Biochemist: A phenylalanine sits at the very end of our target, a BrnT family toxin from a Poribacteria bacterium. The binder is an antibody Fv, numbered sequentially along each chain.

The target is: MSVQWRFSWDPRKNQINIVKHHVSFSKAAKIFDGPRLEKEDTRRDYGEKRMLALGRSEGRILRVVYTRRSSSIRIISARKANTHERAEYIRRIQSF

The starting Fv is: VH: QVQLQQSGPELVRPGVSVKISCKGSGYTFTDHLMHWVKQSHAKSLEWIGVFNPKRGKTNYNQKFKGRATMTVDKSSSTAYMELARLTSEDSAIYYCARARRLSKYNYAMDYWGQGTSVTVSS VL: DIVLTQSPASLAVSLGQRATISCRASESGWRITWAILNWFQQKPGQPPKLLISAASNRESGVPARFIGSGSGTDFSLNIHPVEEDDTAMYFCQQHFPNEATFGGGTKLEIK

Backbone model:
Amino acid sequence: MSVQWRFSWDPRKNQINIVKHHVSFSKAAKIFDGPRLEKEDTRRDYGEKRMLALGRSEGRILRVVYTRRSSSIRIISARKANTHERAEYIRRIQSF
Amino acid sequence: QVQLQQSGPELVRPGVSVKISCKGSGYTFTDHLMHWVKQSHAKSLEWIGVFNPKRGKTNYNQKFKGRATMTVDKSSSTAYMELARLTSEDSAIYYCARARRLSKYNYAMDYWGQGTSVTVSS
Amino acid sequence: DIVLTQSPASLAVSLGQRATISCRASESGWRITWAILNWFQQKPGQPPKLLISAASNRESGVPARFIGSGSGTDFSLNIHPVEEDDTAMYFCQQHFPNEATFGGGTKLEIK
């Protein structure tokens, strides 16, 4: 049974992310359509629970930072997964 | 009916090797991963490794890497696991277990062999 | 590294009552967002037998009184009503495409 998510983001942060990382938040949102690796982002005290996710969007494995709001997912940043992150995603999720 | 038939009990001295066989029947041998699992006398289950018979690929638990060697003979539908340089801590029951692919990302060890008792004594 | 912690390590349950076995996954790294946990029953002198796949799917021939549930890091196996034949060890397992890990096991006795 799939969960239907709504997405939100700061449009200005989305534009910065496109320039900096060549990934739009709309493409980042697509990772939530499939299997993901996730963990809590504990690098700082953000005042809210932030999550890191690795997922596939349009043939690429992306790293997405997000927070869960009551009925939605707020995307904070996104980039292409690095070599280590991509390898971990493949190891855990793709078939052997 | 799917069956995994393992070789009989082994009584061996420290420092030698043992090679255990696991013959699969009632299914297409190369369509399923094969695992090896150790069960110590404390009853805990410890994963040793996995072999993909179709692709010839293996992955080992780090604790057994360099001591355990898994092979298959596709023509006889038989998997083998050889464990080298045995000590008394290797005394255990060893199982083969095939894995069924439930979906793209999910697997389950759906059939197990009867187990092979290995006793290492001086 | 993933550690599967089962609780309790043992329990005794009266005939006809409910047994609940918990399995908790803990890890310092990435966690998969869907149920990949399996449950096994092992009776004395026998190999493990797959009961539940993918957290909640009963395998063929497994009675409806065995109910698996949970997701993320917290999973449970409920047995209700408990029958004499349920005396066994129970193990949870996570099975990744190229490796697997087991919980420490739970001994169920009928008192």

How do they meet?

Structural biologist: All structures and binding outcomes here are computed, not measured. Binder residues carry VH or VL; the rest are the target's. That terminal F96 lies against VH L33 and CDR-H2, while CDR-L1 runs along target residues P35 to K39. Each step mutates the template, the best design so far.

Biochemist: If VH N52Q with VL W34H were built, would it beat the starting design?

Structural biologist: Most likely, by a large predicted margin. The smaller VL H34 touches G34 as well as P35. VH Q52 still rests on F96, though without the asparagine's backbone hydrogen bond. In CDR-L3, VL E99 gains a salt bridge to R92. Either mutation could be responsible, and both enter the template.

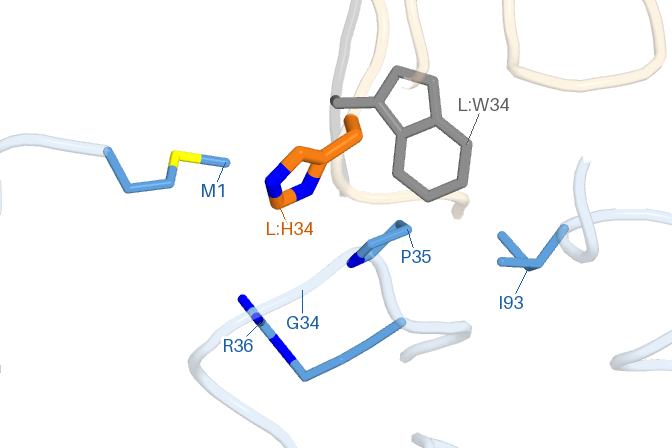
VL W34H near target G34, P35 and R36, with the old side chain gray, the new one orange and target residues blue. Dashes in these pictures mark polar contacts in a single prediction; the discussion ignores those that don't recur across predictions.

Biochemist: Compare VH L33S plus VH T58V with the template. Which binds more tightly?

Structural biologist: The template, by far, in the prediction. Serine gives up the leucine's contact with F96, while VH position 58 only grazes that ring either way. The salt bridge from VL R31 to E38 also disappears, so the cost may extend beyond the mutated sites.

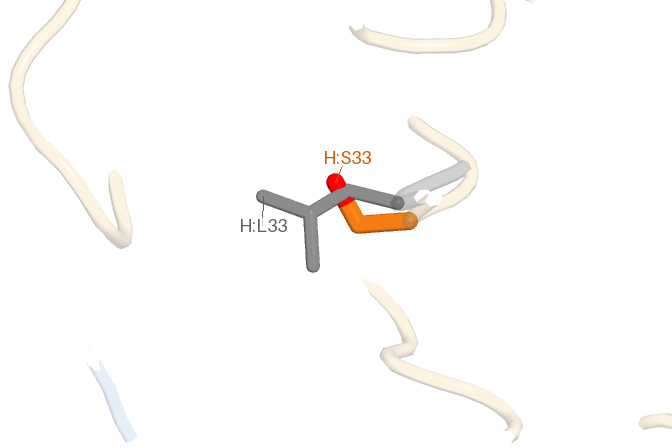
VH L33S, with the old binder laid onto the new pose and no target residue close enough to draw.

Biochemist: Would you keep or drop VH L33F with VH Q52N?

Structural biologist: Drop it; predicted binding suffers badly. VH F33 still meets F96, but the shorter VH N52 hardly reaches it. CDR-L1 also loses its E38 salt bridge and contacts with G34 and R92. Offering one aromatic ring to another apparently doesn't compensate.

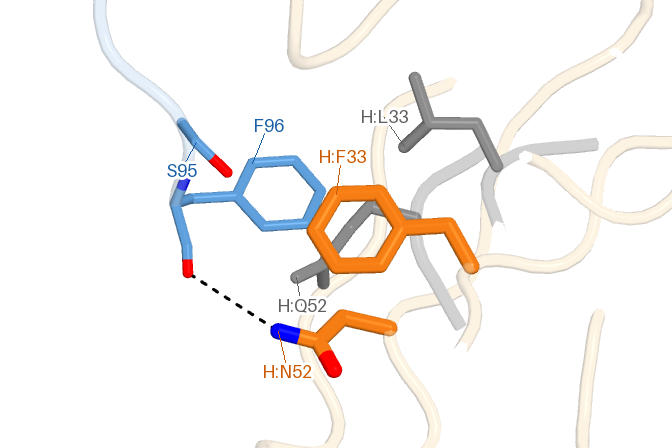
VH L33F and VH Q52N beside target S95 and F96.

Biochemist: Is the combination of VH N59E, VH Y105H and VL W30F worth pursuing?

Structural biologist: No, it is expected to bind far worse. VL F30 retains the tryptophan's contacts with L37, E38, K39, L52 and L54, VH H105 stays on P35, and VH position 59 remains peripheral. A smaller ring may cover those leucines less fully, but the three effects can't be separated.

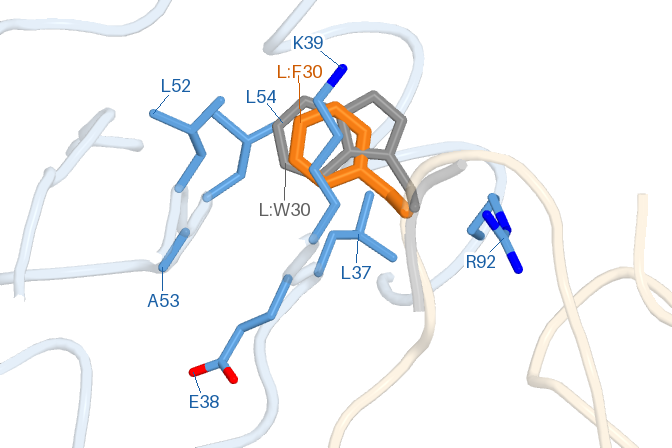
VL W30F among target L37, K39, L52 and L54.

Biochemist: Suppose we made VH V50I with VL G29P. Would it outdo the template?

Structural biologist: Probably not; they're predicted to be about even. Isoleucine touches F96 as valine does, and proline, like glycine, only brushes E38 and K39. Both positions keep their roles, which may explain the tolerance. The template stays.

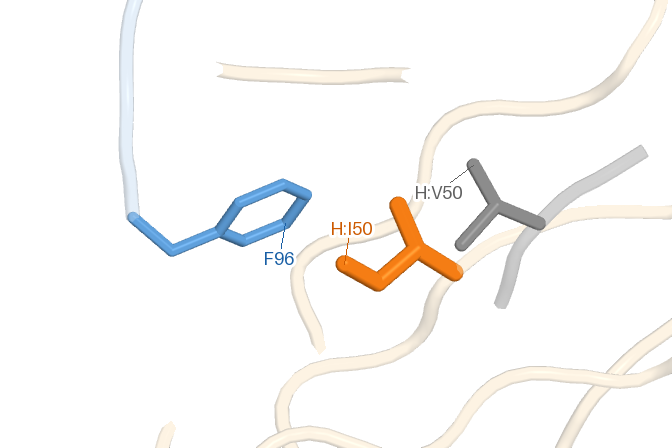
VH V50I next to target F96.

Biochemist: Which holds the target more tightly, the template or VH Q52N with VL W30Y?

Structural biologist: The template, by a wide computed margin. VH N52 regains its hydrogen bond to the F96 backbone, and VL Y30 adds a backbone hydrogen bond to R92. But tyrosine loses the tryptophan's contact with L52, and the E38 salt bridge goes. A smaller, more polar ring may suit this leucine patch poorly.

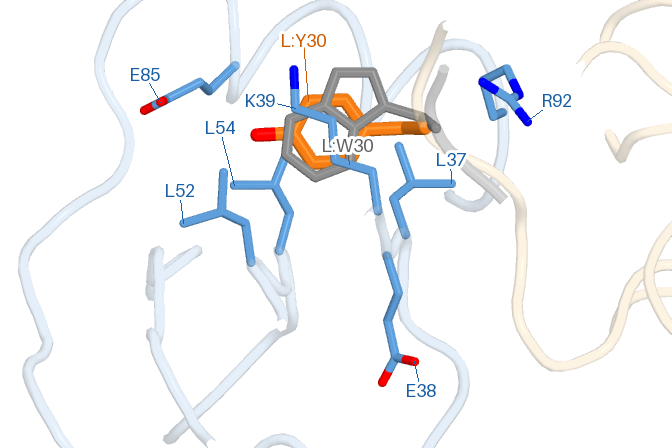
VL W30Y near target L37, L52, L54 and R92.

Biochemist: Do we keep or drop VH R101L with VL R31F?

Structural biologist: Keep it; modelled binding improves. VL F31 preserves the backbone pairing with E38 and trades the arginine's salt bridge for packing against E38 and M51. Methionine is a good partner for an aromatic ring, so that plausibly helps. VH position 101 makes no lasting contact either way, though it could act indirectly. Both join the template.

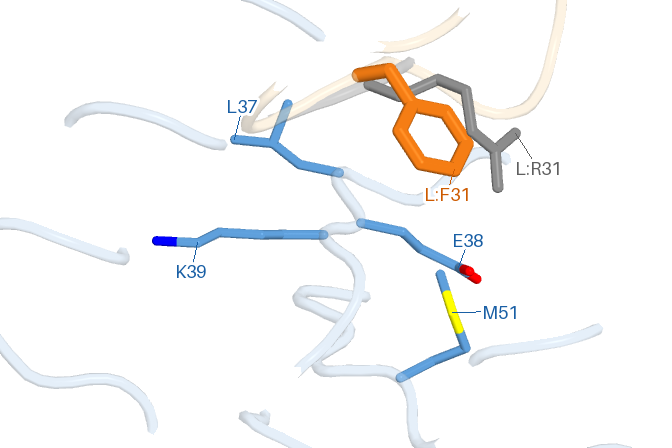
VL R31F beside target E38 and M51.

Biochemist: Is there promise in VH L33F, VH Q52N and VL I32V together?

Structural biologist: No, predicted binding is far weaker. Both VH positions still touch F96, with the asparagine adding a hydrogen bond to its backbone. VL V32 contacts L37, where isoleucine reaches R92 and I93. VH N59 loses its hydrogen bond to R91 and VL D1 its salt bridge to R92, suggesting a poorer fit against the helix.

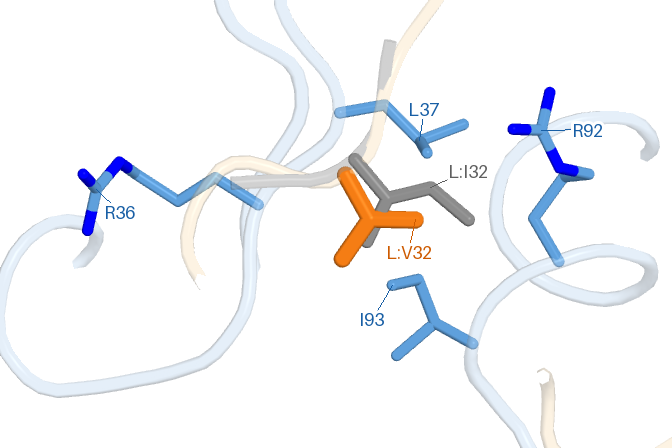
VL I32V with target L37, R92 and I93.

Biochemist: Would VH Q52N with VL F31Y, once built, beat the template?

Structural biologist: Probably not; it's predicted to fall far short. Tyrosine keeps the E38 backbone pairing but leaves M51 for K39, perhaps because its hydroxyl prefers polar surroundings. VH N52 again bonds to the F96 backbone, and the same links to R91 and R92 vanish. Every return to that asparagine has fared badly, though always alongside other mutations.

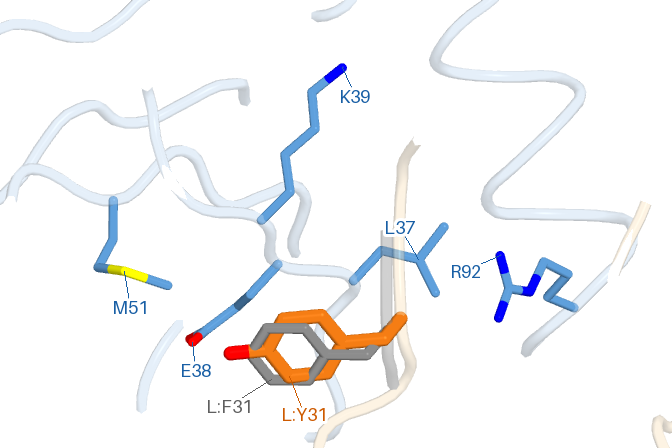
VL F31Y near target E38, K39 and M51.

Biochemist: Set VH L33S plus VH Y105H against the template. Which binds better?

Structural biologist: Neither; they look equivalent in the model. Histidine takes over the tyrosine's contact with P35. Serine lets go of F96, as does VH Q52, suggesting that this packing is dispensable here. It also hints that the earlier losses involving these mutations come from their partners, although the template differs. Neither is carried forward.

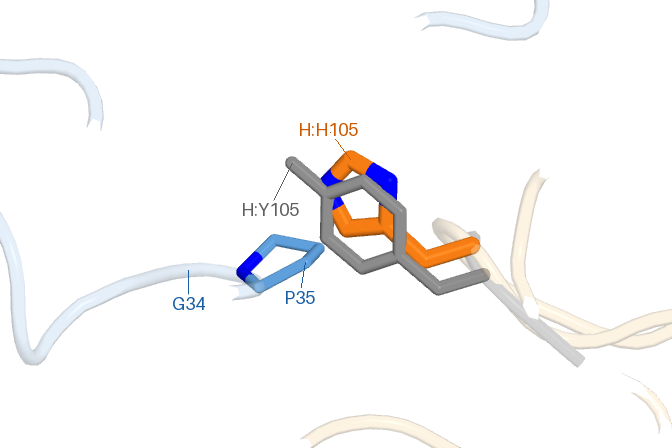
VH Y105H beside target G34 and P35.

Biochemist: Would you keep VH Y107H with VL E99D?

Structural biologist: I'd drop it; computed binding falls steeply. Aspartate retains the glutamate's charge but is one carbon shorter, and its salt bridge to R92 is gone. VH position 107 only skims the target's tail with either ring, so lost reach in CDR-L3 is the likelier explanation.

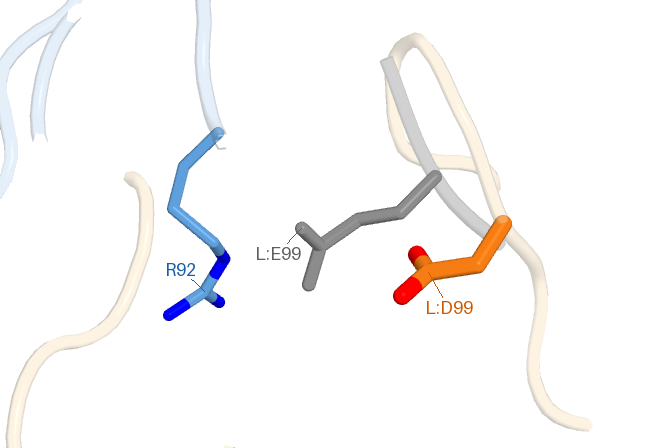
VL E99D and target R92.

Biochemist: Are VH K57S, VH N59D and VL I32W worth pursuing as a set?

Structural biologist: No, the prediction is much weaker binding. VH D59 loses the asparagine's hydrogen bond to R91, despite its complementary charge. Bulky VL W32 keeps I93 but exchanges R92 for P35 and L37. VH S57 meets F96, whereas lysine lightly touches I90 and Q94. Disturbing contacts with both helix arginines may be the cost.

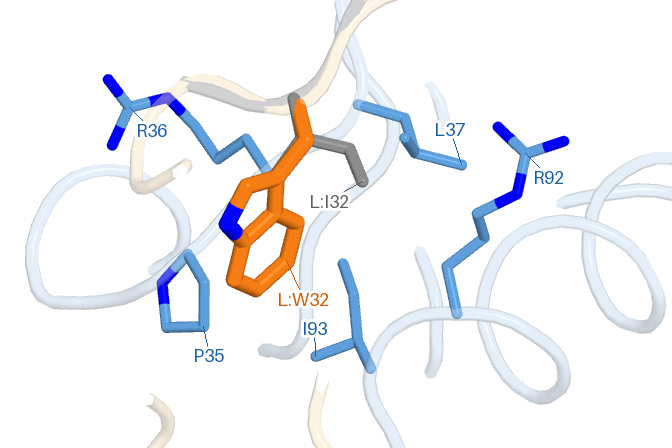
VL I32W among target P35, L37, R92 and I93.

Biochemist: Assuming we built VH V50L, VH Q52R and VL I32V together, would that beat the template?

Structural biologist: Most likely, yes; predicted binding improves. VH R52 lies against S95, where glutamine touches F96. VL V32 keeps the isoleucine's contacts with R92 and I93, and VH position 50 has no stable contact before or after. VL W30 gains a backbone hydrogen bond to R92. No single mutation can take the credit, and all three enter the template.

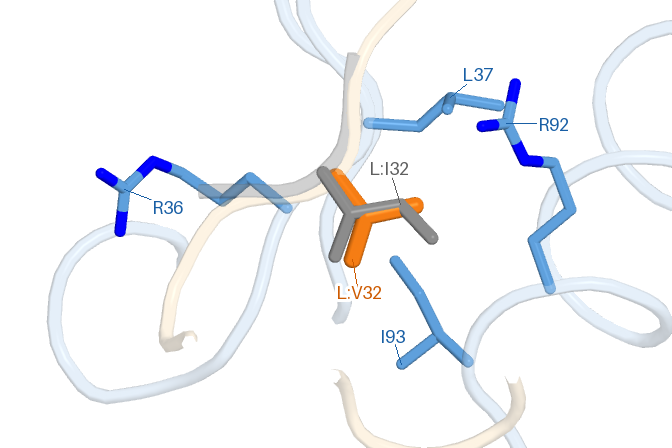
VL I32V near target L37, R92 and I93.

Biochemist: Between that template and VH N59H with VL F31Y, which binds more tightly?

Structural biologist: The template is predicted to, by a long way. In it, VH N59 hydrogen-bonds to R91 and VL F31 lies against E38 and M51. The variant can't be placed reliably on the target, so I can't say what either replacement does.

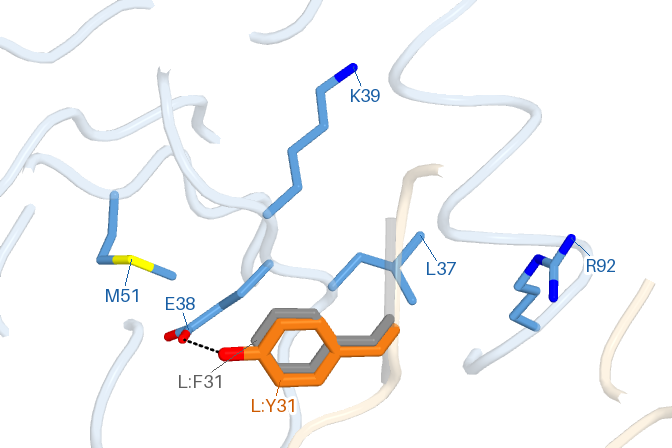
VL F31Y with target E38, K39 and M51.

Biochemist: Keep or drop VH R52S with VL T33E?

Structural biologist: Drop it; expected binding is weaker. VL E33 retains the backbone pairing with R36 but loses the threonine's additional hydrogen bond to that backbone. Glutamate lacks the hydroxyl donor and brings negative charge near E38, either of which could hurt. VH S52 contacts F96 instead of S95.

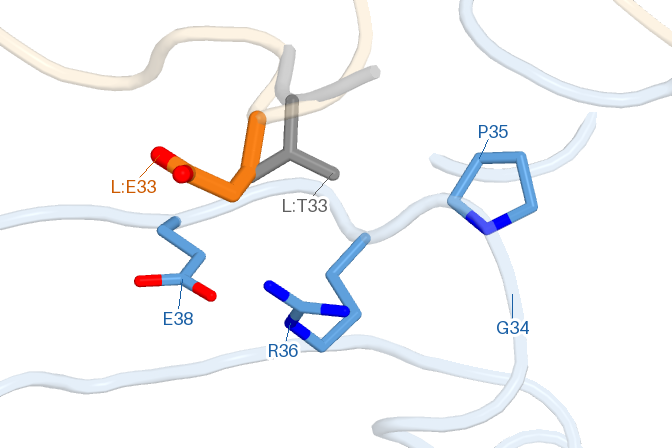
VL T33E beside target R36 and E38.

Biochemist: Would you pursue VH R55G with VL G29R and VL N98S?

Structural biologist: No, modelled binding is far worse. VL S98 keeps the hydrogen bond to the R91 backbone but swaps packing on R92 and I93 for F96. VH G55 loses a faint F96 contact, and VL position 29 stays marginal. The binder also shifts, shedding other contacts with R91 and R92, which may explain the decline.

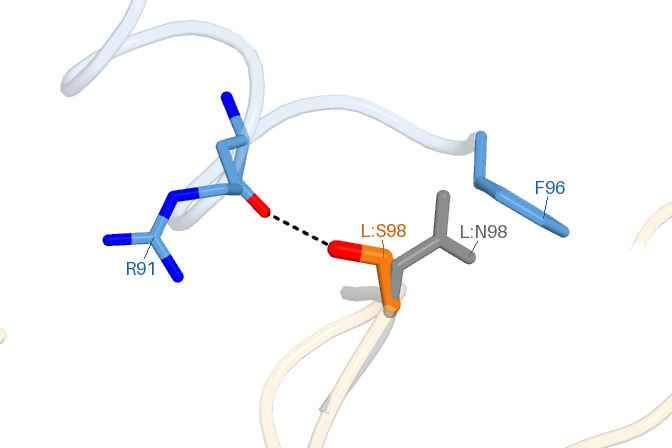
VL N98S near target R91 and F96, with the old binder laid onto the new pose.

Biochemist: If VH N59H, VL G29L and VL F31I were combined, would they beat the template?

Structural biologist: Probably not; the prediction puts them far behind. They replace the asparagine that bonds to R91, a glycine skirting E38 and K39, and the ring against M51. No trustworthy pose emerges, so contacts can't explain the result.

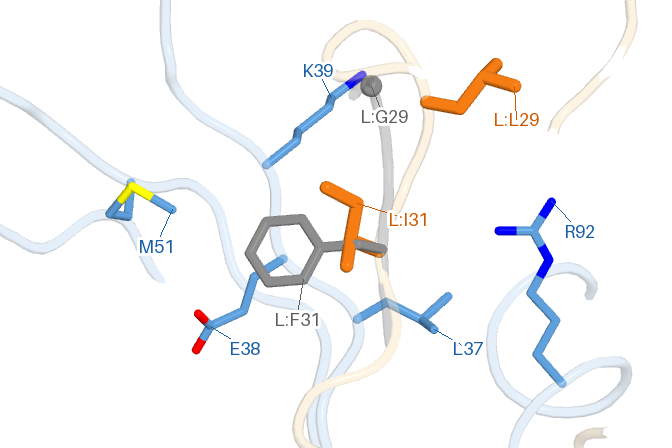
VL F31I and VL G29L with target E38, K39 and M51.

Biochemist: Which design comes out best overall?

Structural biologist: The one carrying VH V50L, N52R and R101L with VL R31F, I32V and W34H. It is predicted to bind far better than the start, with a confidently modelled interface.

Its sequence is: VH: QVQLQQSGPELVRPGVSVKISCKGSGYTFTDHLMHWVKQSHAKSLEWIGLFRPKRGKTNYNQKFKGRATMTVDKSSSTAYMELARLTSEDSAIYYCARARLLSKYNYAMDYWGQGTSVTVSS VL: DIVLTQSPASLAVSLGQRATISCRASESGWFVTHAILNWFQQKPGQPPKLLISAASNRESGVPARFIGSGSGTDFSLNIHPVEEDDTAMYFCQQHFPNEATFGGGTKLEIK

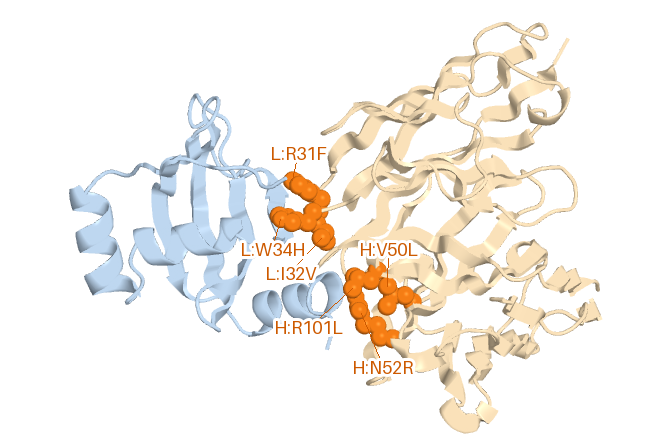
The whole final complex, with the target pale blue, the binder pale orange and side chains that differ from the start as orange spheres.

Biochemist: So what does this target want from a binder?

Structural biologist: The predictions favor a CDR-L1 that pairs its backbone with R36 and E38. They favor tryptophan at VL 30 over the leucine patch, phenylalanine at VL 31 against M51, a compact branched side chain at VL 32, threonine's hydroxyl at VL 33 and histidine at VL 34 by G34 and P35.

At the helix, they favor neutral amides, VH N59 and VL N98, for R91, and acids that reach R92, namely VL D1 and VL E99. Long polar side chains, glutamine or arginine, do best at VH 52, while extra contact with F96 brings no dependable gain.

Because the mutations come in groups, each preference is an inference. Still, the predictions argue against asparagine at VH 52, replacing VH N59, smaller rings at VL 30, tyrosine or isoleucine at VL 31, tryptophan at VL 32, glutamate at VL 33 and a shorter acid at VL 99.